User: The surface I want to cover sits on a putative GAF sensor protein from Acidobacteriota. It is a mixed patch of helix, strand and loop, with greasy side chains, positive charges and a few polar groups close together. GAF domains are a widespread family, often found sensing small molecules. My starting point is a 63-residue helical minibinder. The structures and binding effects we discuss are all computed predictions; nothing here has been measured.
Target sequence: MLAASRIDEVRQAVAELAQAAPTARDLMQQMVKALHERMLKYNWVGFYLLEPGADPPVLVLGAFEGAMTPHTRIPLNQGICGAAASSGRTVVVDDVSKDPRYLACSLETKSEIVVPVFVQGKVVGELDIDSHFSSAFTLEHQELVQYCAMLVGTKLEASGR
Starting binder sequence: VDMDALLEEGSPEAVDRYLELAIRYFDEGDDAEFVRLLKKFLKKLPDSEFAPELREIVAKLEQ

In silico complex, binder last:
Amino acid sequence: MLAASRIDEVRQAVAELAQAAPTARDLMQQMVKALHERMLKYNWVGFYLLEPGADPPVLVLGAFEGAMTPHTRIPLNQGICGAAASSGRTVVVDDVSKDPRYLACSLETKSEIVVPVFVQGKVVGELDIDSHFSSAFTLEHQELVQYCAMLVGTKLEASGR
Amino acid sequence: VDMDALLEEGSPEAVDRYLELAIRYFDEGDDAEFVRLLKKFLKKLPDSEFAPELREIVAKLEQ
């Protein structure tokens, strides 16, 4: 009943951001800031978007909060981000040291979640969150992050941008 | 789970478990208990790889 009360507050905050934001780009910028600031274990938060027309397909880093990353362009056959985009499914890694797909960008990262962003049933990008803590992305957190990705997908569909 | 025992053990696995359990208090909105547990961690394991980040978190939550 009172479990995840901070999660409930953050869910409401991102819903309000989605209502107020004039574009999906603005929403993504505000959302990564809000998630990073409000959730202490969300140590890096970023969106990757599929580059239109790219062959082979590539994910390009957009809005993010957290440390700089060398992985600003990720082919779909690489990493946890590539796996999520290719499968169209949420990927949760409780311990990145045990996952050979992990593209190391920070020595401090211990767990990661990647959630695809859909527009009209097609993956157009993803929300990627790294944590310095192992097993950071329990079911309640997965549901929150999936909700965030859905808000962005809905905004992209409505605004086209 | 005996959180004091996890700190006494101090292995990488015990540290990860301690922090996982402590962070649940933050997720539930109990910042006071979370800070108390982080301070206990910092007293027992002041040289942990997590210590600099945990000190920053405590400072933010106590301001």
How does the binder sit on that patch?

Model: In the modelled complex, the binder's helices 2, 3 and 4 do the work. On the target, Leu40 and Phe133 form the greasy part, touched by the binder's Leu19, Ile23, Phe26, Phe34, Ile57 and Leu61. Around it lie the target's charged and polar residues. Binder Asp31 forms a salt bridge with target Arg6, Asp27 pairs with Lys41 and hydrogen-bonds to His141, and Glu49 pairs with Lys110. Glu53 hydrogen-bonds to Asn43 and His132, while Phe50 rests on Lys110. This design is the first incumbent.

User: Take D31G, on helix 3 of the binder. Does it hurt or help binding?

Model: It is predicted to hurt, by a large margin, so the starting design stays the incumbent. Asp31 forms a salt bridge with the target's Arg6. Glycine has no side chain to offer in its place, and the model no longer settles on a reliable arrangement of the two proteins. The likely reason is the lost negative charge opposite arginine.

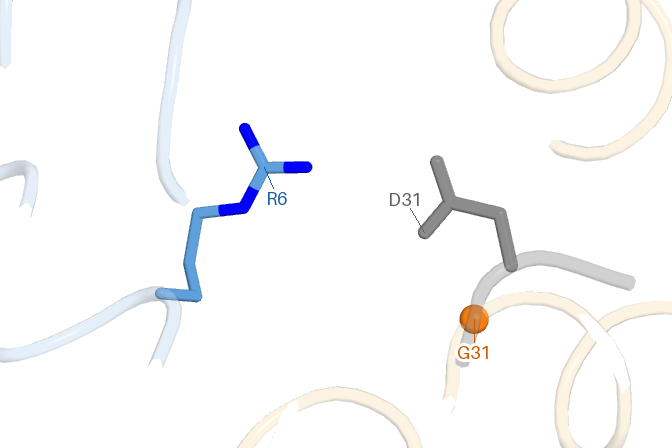
D31G beside the target's Arg6, with the old side chain in gray, the new one in orange and the target in blue. These views use one predicted model apiece and draw its polar contacts as dashes; some don't hold up in repeat predictions, and the text doesn't count them.

User: What about D31S+E49M+I57Y, which touches helix 3, the loop before helix 4, and helix 4 itself? Does it strengthen or weaken the complex?

Model: It weakens it greatly, according to the prediction, and the incumbent is unchanged. Before the edits, Asp31 pairs with Arg6, Glu49 pairs with Lys110, and Ile57 lies against Leu40. Afterwards the binder's placement is too uncertain to read any contacts. Two of the edits remove an acid that faces a basic target residue, which probably matters, but the three changes came together and their shares can't be separated.

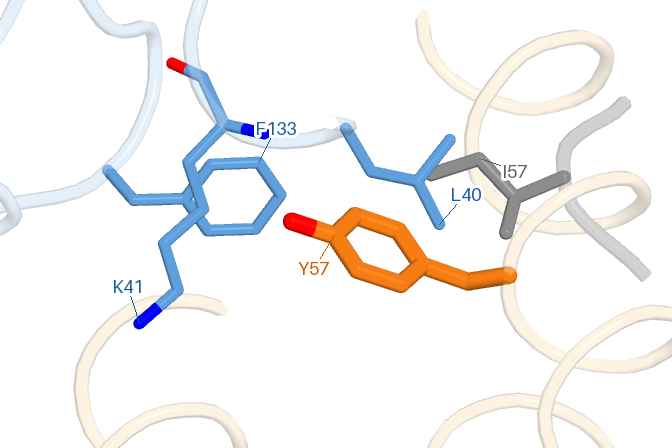
I57Y near the target's Leu40, Lys41 and Phe133.

User: Now L21A+E28Q+F50Y: two edits on helix 2 and one on helix 4. Positive, negative or null for affinity?

Model: Positive, most likely, and plainly so; this variant becomes the incumbent. Residue 21 has no steady contact with the target either before or after. Residue 28 stays at the fringe, lightly touching Ala4 and Ser5, and now Arg6 too. The clearest change is at position 50, where tyrosine still covers Lys110 but also hydrogen-bonds to it and reaches Phe133. A ring with a polar group plausibly suits a spot that is part greasy, part charged, though no variant here tests F50Y alone.

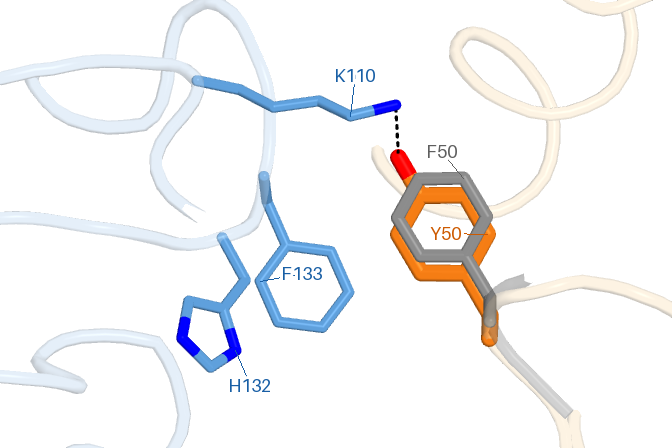
F50Y near the target's Lys110, His132 and Phe133.

User: Staying on helix 4, how would you label Y50L+E53R: beneficial, detrimental or neutral?

Model: Detrimental, with a large predicted loss, so the incumbent holds. Tyr50 was hydrogen-bonded to Lys110 and packed against it and Phe133. Glu53 was hydrogen-bonded to Asn43 and His132 while also lying against His132 and Phe133. With both replaced, no dependable interface emerges. Leucine can't make tyrosine's side-chain hydrogen bond, and arginine reverses glutamate's charge; either could contribute, and the pair doesn't tell us which dominates.

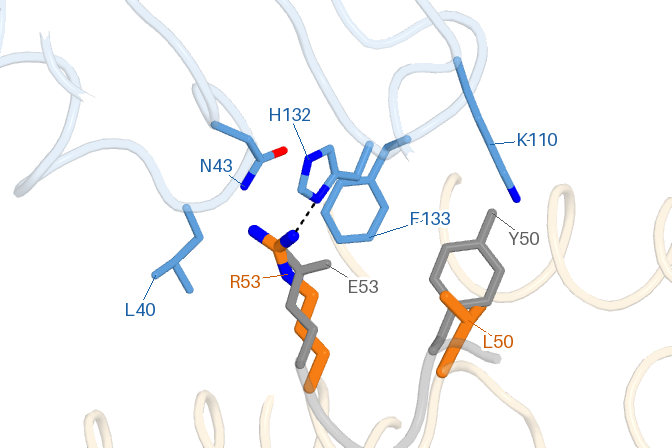
Y50L and E53R near the target's Leu40, Asn43, Lys110, His132 and Phe133.

User: Back on helix 2, would E20N+Q28H disrupt binding?

Model: No, it is predicted to enhance binding, by a clear step, and it is carried forward as the incumbent. Residue 20 had no steady contact; as asparagine, its side chain hydrogen-bonds to the backbone of the target's Ser134. Residue 28 goes from grazing the surface to packing against Ser5 and hydrogen-bonding to Glu140. The backbone of Phe26 also gains a hydrogen bond to Arg6, while Asp27 loses its salt bridge with Lys41. The new polar contacts probably outweigh that loss, but the two edits share the credit.

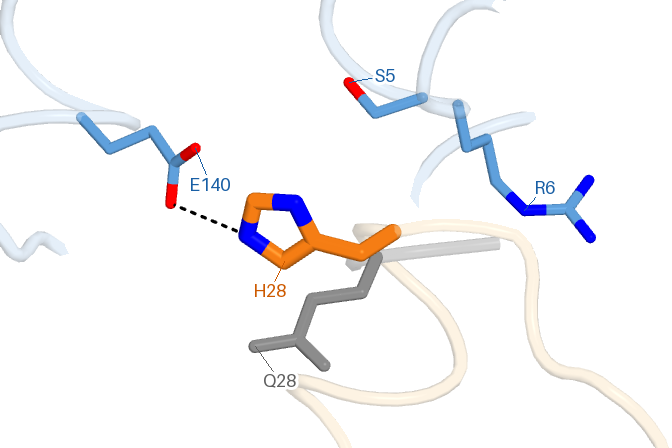
Q28H near the target's Ser5, Arg6 and Glu140.

User: Consider F26M+D27L+L54F, two neighbours on helix 2 and one residue on helix 4. Is that affinity-enhancing or affinity-reducing?

Model: It is expected to be strongly reducing, and the incumbent stays. Phe26 covers Arg6 and Leu40, Asp27 hydrogen-bonds to His141 and holds Arg6 and Ile7 through its backbone, and Leu54 lies on Phe133. None of these contacts can be traced with confidence in the variant. Leucine at 27 can't replace aspartate's polar side-chain contact, a plausible part of the problem, but the data don't divide the blame among the three edits.

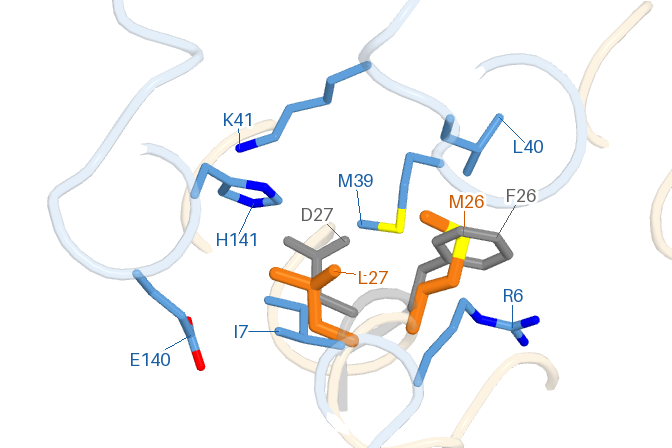
F26M and D27L, laid onto the earlier design's pose, near the target's Arg6, Ile7, Met39, Leu40, Lys41, Glu140 and His141.

User: Here is a single edit, E53F, on helix 4. Does it hurt or help?

Model: It is predicted to hurt, clearly though not drastically, so the incumbent is kept. Glu53 has both hydrogen bonds, to Asn43 and His132, and packing on His132 and Phe133. Phenylalanine finds greasy company in Leu40 and Phe133 but makes neither hydrogen bond, and Leu54 loses its contact with Phe133. The inference is that added greasy contact doesn't repay the lost polar ones here.

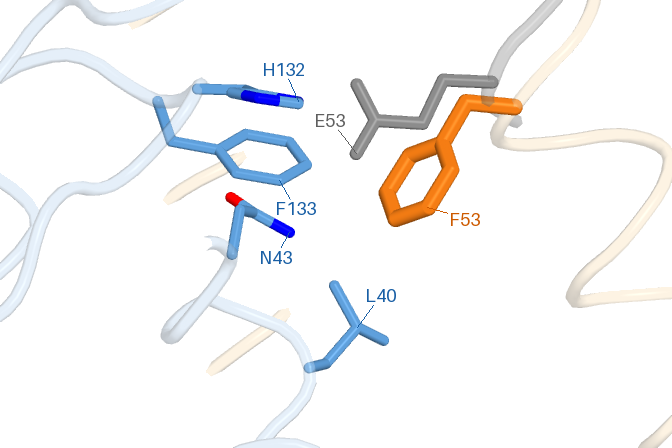
E53F near the target's Leu40, Asn43, His132 and Phe133.

User: And F26S+E53M+L54K, spread over helices 2 and 4: does it strengthen or weaken the complex?

Model: It is modelled to weaken it severely, and the incumbent remains. Phe26 loses the bulk that covered Arg6 and Leu40, Glu53 loses the acid that reached Asn43 and His132, and Leu54, which sat on Phe133, becomes a charged lysine. The model can't place this binder convincingly. Small or charged side chains suit greasy neighbours poorly, so the result is unsurprising, but it doesn't show which edit costs most.

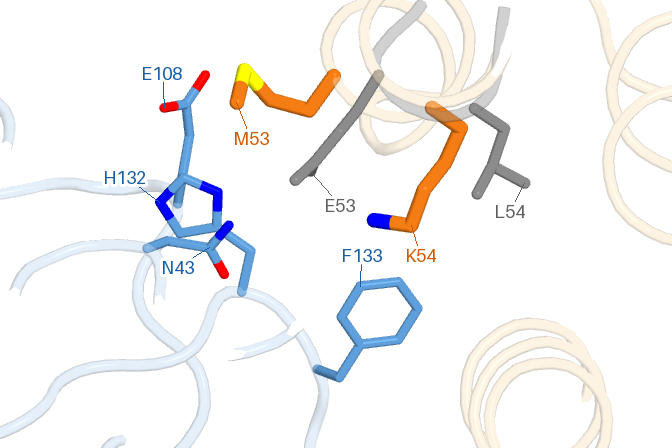
E53M and L54K near the target's Asn43, Glu108, His132 and Phe133.

User: How would you rate F26K+G29E+Y50Q, where residue 29 is in the loop after helix 2? Positive, negative or null?

Model: Negative, most likely, and heavily so; the incumbent is unchanged. Phe26 was spread over Arg6 and Leu40, Gly29 only brushed Arg6, and Tyr50 covered Lys110 and Phe133. No trustworthy contacts remain to compare. Lysine at 26 puts a positive charge where the target already has Arg6, a likely source of repulsion. Glutamate at 29 might have been thought to offset it, but the trio can't test that idea.

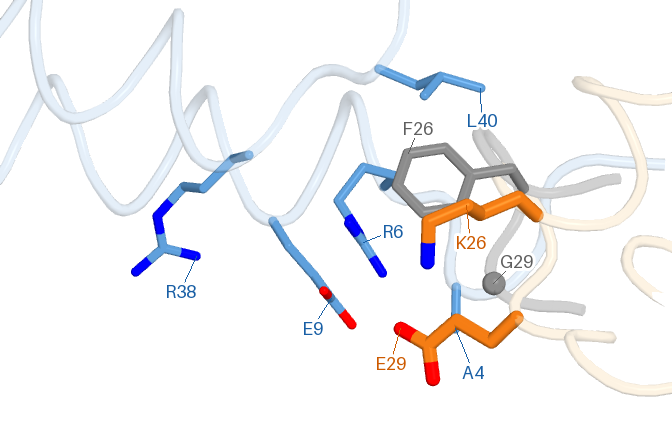
F26K and G29E near the target's Ala4, Arg6, Glu9, Arg38 and Leu40.

User: Let me ask about I23W, alone, in the middle of helix 2. Beneficial, detrimental or neutral?

Model: Beneficial, with a large predicted gain, and it becomes the incumbent. Ile23 lay against Lys41 and Phe133; tryptophan keeps both and adds Leu40. Nearby, Asp27 regains its salt bridge with Lys41 and packs on His141, and Leu61 now meets Leu40, while Phe34 and Ile57 let go of Leu40. As this is a single edit, the gain belongs to it. The likely reason is that a large aromatic side chain covers more of this greasy patch.

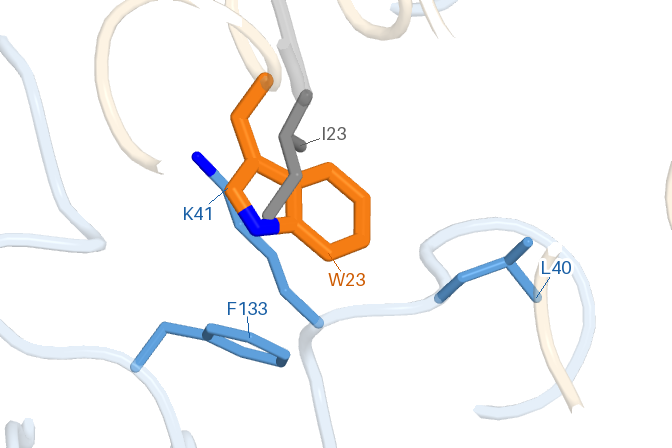
I23W near the target's Leu40, Lys41 and Phe133.

User: Would I57V on helix 4 disrupt binding?

Model: No, binding is predicted to look undisturbed, with no real difference either way, so the incumbent stays. Ile57 makes only light contact with Leu40 and Phe133 in this design, and valine keeps a light touch on Leu40 alone. Trimming a slightly larger greasy side chain to a slightly smaller one probably costs little where so little was resting on it.

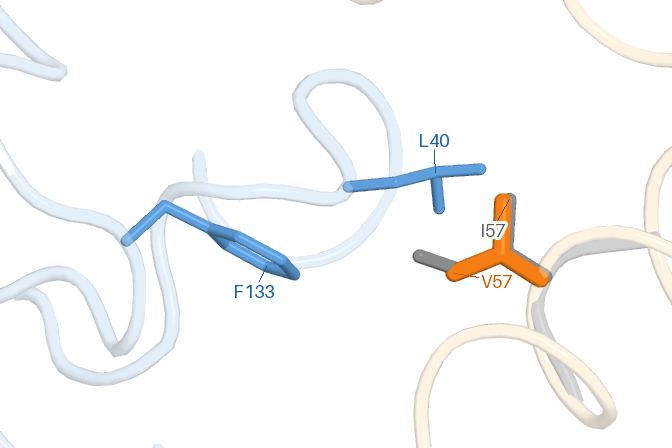
I57V near the target's Leu40 and Phe133.

User: Then D31Q+I57L+K60L, one edit on helix 3 and two on helix 4. Enhancing or reducing?

Model: It is expected to be reducing, by a wide margin, and the incumbent is retained. Asp31 held its salt bridge with Arg6, while Ile57 and Lys60 made only glancing contact with the target. The variant yields no interface clear enough to interpret. Glutamine is polar but uncharged, so it can't restore the salt bridge; that is the likeliest contributor, though not an isolated one.

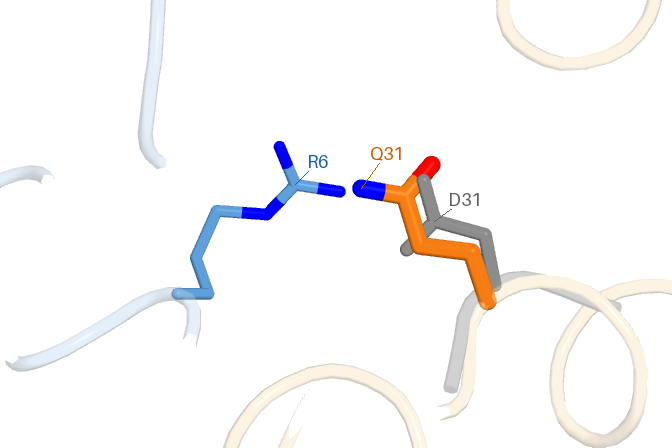
D31Q, laid onto the earlier design's pose, near the target's Arg6.

User: Position 53 again, this time E53Y. Does an aromatic residue with a hydroxyl hurt or help?

Model: It is predicted to hurt, by a clear margin, and the incumbent keeps Glu53. Tyrosine does make a hydrogen bond, but to the target's Glu108, and it packs on Glu108 and His132. The bonds to Asn43 and His132 are gone, as is the packing on Phe133. It seems that being polar isn't enough here, and that the partners glutamate reaches matter more.

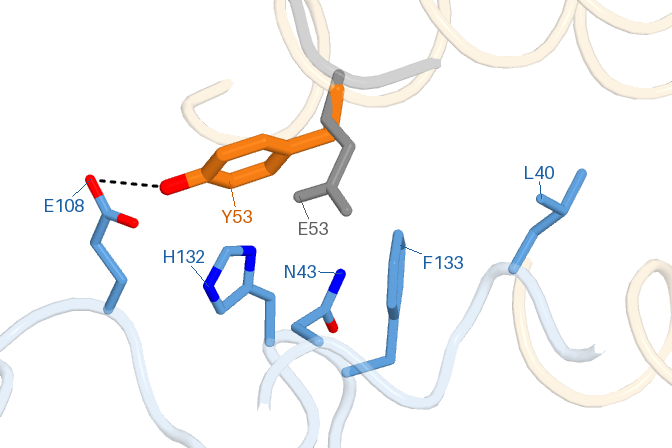
E53Y near the target's Leu40, Asn43, Glu108, His132 and Phe133.

User: What of W23D+L61F, on helices 2 and 4? Stronger or weaker?

Model: Much weaker, by the prediction, so the incumbent stands. Trp23 covered Leu40, Lys41 and Phe133; aspartate touches only Lys41. Phe61 still packs on Leu40, as Leu61 did. Elsewhere, the backbone of Leu19 gains a hydrogen bond to Lys41 and Phe34 returns to Leu40, but Asp27 loses its salt bridge with Lys41. A small charged residue is a poor substitute for a broad aromatic one on greasy neighbours, which probably explains much of the drop, though L61F was never tried alone.

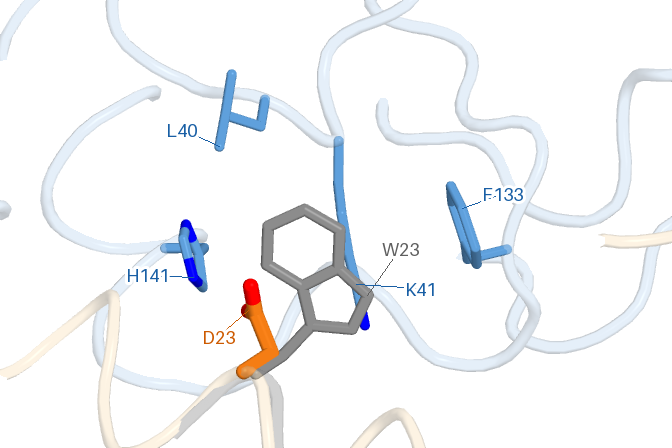
W23D near the target's Leu40, Lys41, Phe133 and His141.

User: Now E49D+E53L, in the loop and on helix 4. Positive, negative or null for affinity?

Model: Negative, most likely, by a plain margin, and the incumbent is unchanged. Glu49 had a salt bridge with Lys110; aspartate keeps the charge but has a shorter side chain, and it makes no steady contact. Leu53 still packs on His132 and Phe133 but loses the hydrogen bonds to Asn43 and His132. Ile57 picks up packing on Phe133, evidently too little to compensate. Both edits give up polar contacts, so the loss is shared between them.

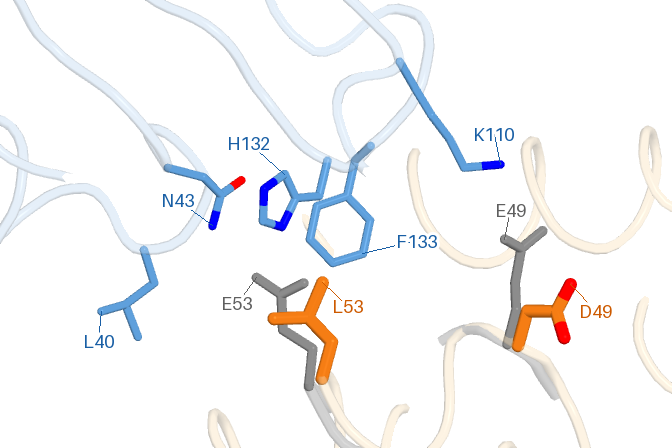
E49D and E53L near the target's Leu40, Asn43, Lys110, His132 and Phe133.

User: And D31Q+E53L, on helices 3 and 4: beneficial, detrimental or neutral?

Model: Detrimental, clearly so in the prediction, and the incumbent stays. Gln31 still hydrogen-bonds to Arg6, but the salt bridge is gone. Leu53 again keeps its packing on His132 and Phe133 without the hydrogen bonds, and Ile57 again gains Phe133. Losing charge at one site and polar contacts at the other is the probable cause, in proportions this variant can't reveal.

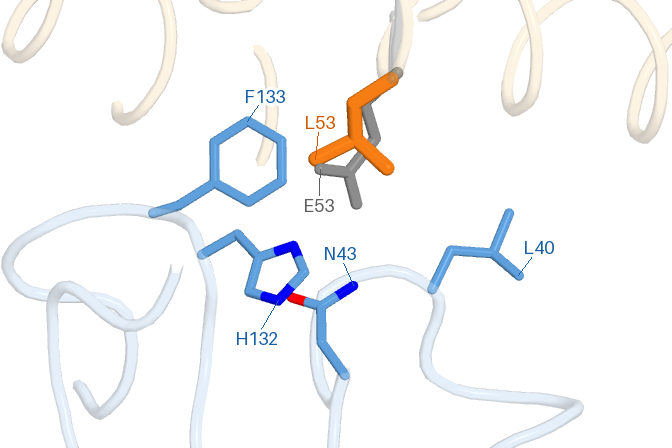
E53L near the target's Leu40, Asn43, His132 and Phe133.

User: Does D27N on helix 2, a nearly same-sized swap, disrupt binding?

Model: Yes, binding is predicted to be disrupted, to a clear but not extreme degree, so the incumbent is kept. Asparagine retains the backbone hydrogen bonds with Arg6 and Ile7 and the bond to His141, and it adds contacts with Glu140. What disappears is the salt bridge with Lys41. Removing the negative charge beside lysine is the likely cause, even though an earlier incumbent improved while that salt bridge was absent; it still had the acid in place.

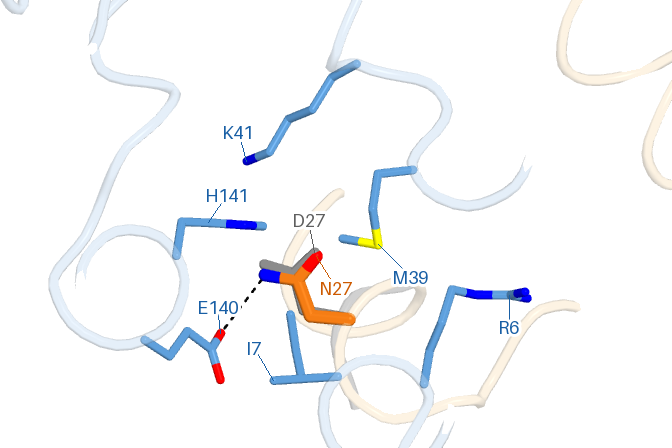
D27N near the target's Arg6, Ile7, Met39, Lys41, Glu140 and His141.

User: So which design comes out best overall?

Model: The variant that introduced I23W. It carries E20N, L21A, I23W, E28H and F50Y relative to the start, and it is predicted to bind far better than the starting design.
Best design sequence: VDMDALLEEGSPEAVDRYLNAAWRYFDHGDDAEFVRLLKKFLKKLPDSEYAPELREIVAKLEQ

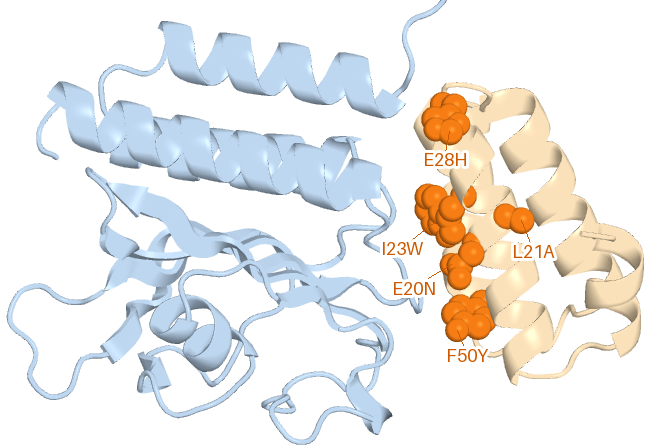
The whole final complex, with the target in pale blue, the binder in pale orange and the side chains that differ from the start as orange spheres.

User: What does this target want from a binder, then?

Model: The predictions favor a broad aromatic residue at the centre and acids around it. Position 23 is the clearest case: tryptophan over Leu40, Lys41 and Phe133 brings a large gain by itself. Position 31 wants aspartate facing Arg6; glycine alone is very costly, and the variants with serine or glutamine also lose. Position 27 wants aspartate near Lys41 and His141, since even asparagine falls short. Position 53 wants glutamate, which reaches Asn43 and His132; phenylalanine and tyrosine each lose on their own, and leucine, methionine and arginine lose in company.

Other lessons are less certain, because the edits came in groups. Keeping phenylalanine at 26, leucine at 54 and glutamate at 49 looks wise, as every variant that changes them does worse. Tyrosine at 50, asparagine at 20 and histidine at 28 arrived in winning combinations, so they are reasonable choices rather than proven ones. Position 57 tolerates valine. Above all, avoid trading the acids that face Arg6 and Lys41 for neutral residues, putting positive charge beside Arg6, or giving up Glu53's hydrogen bonds for more greasy contact.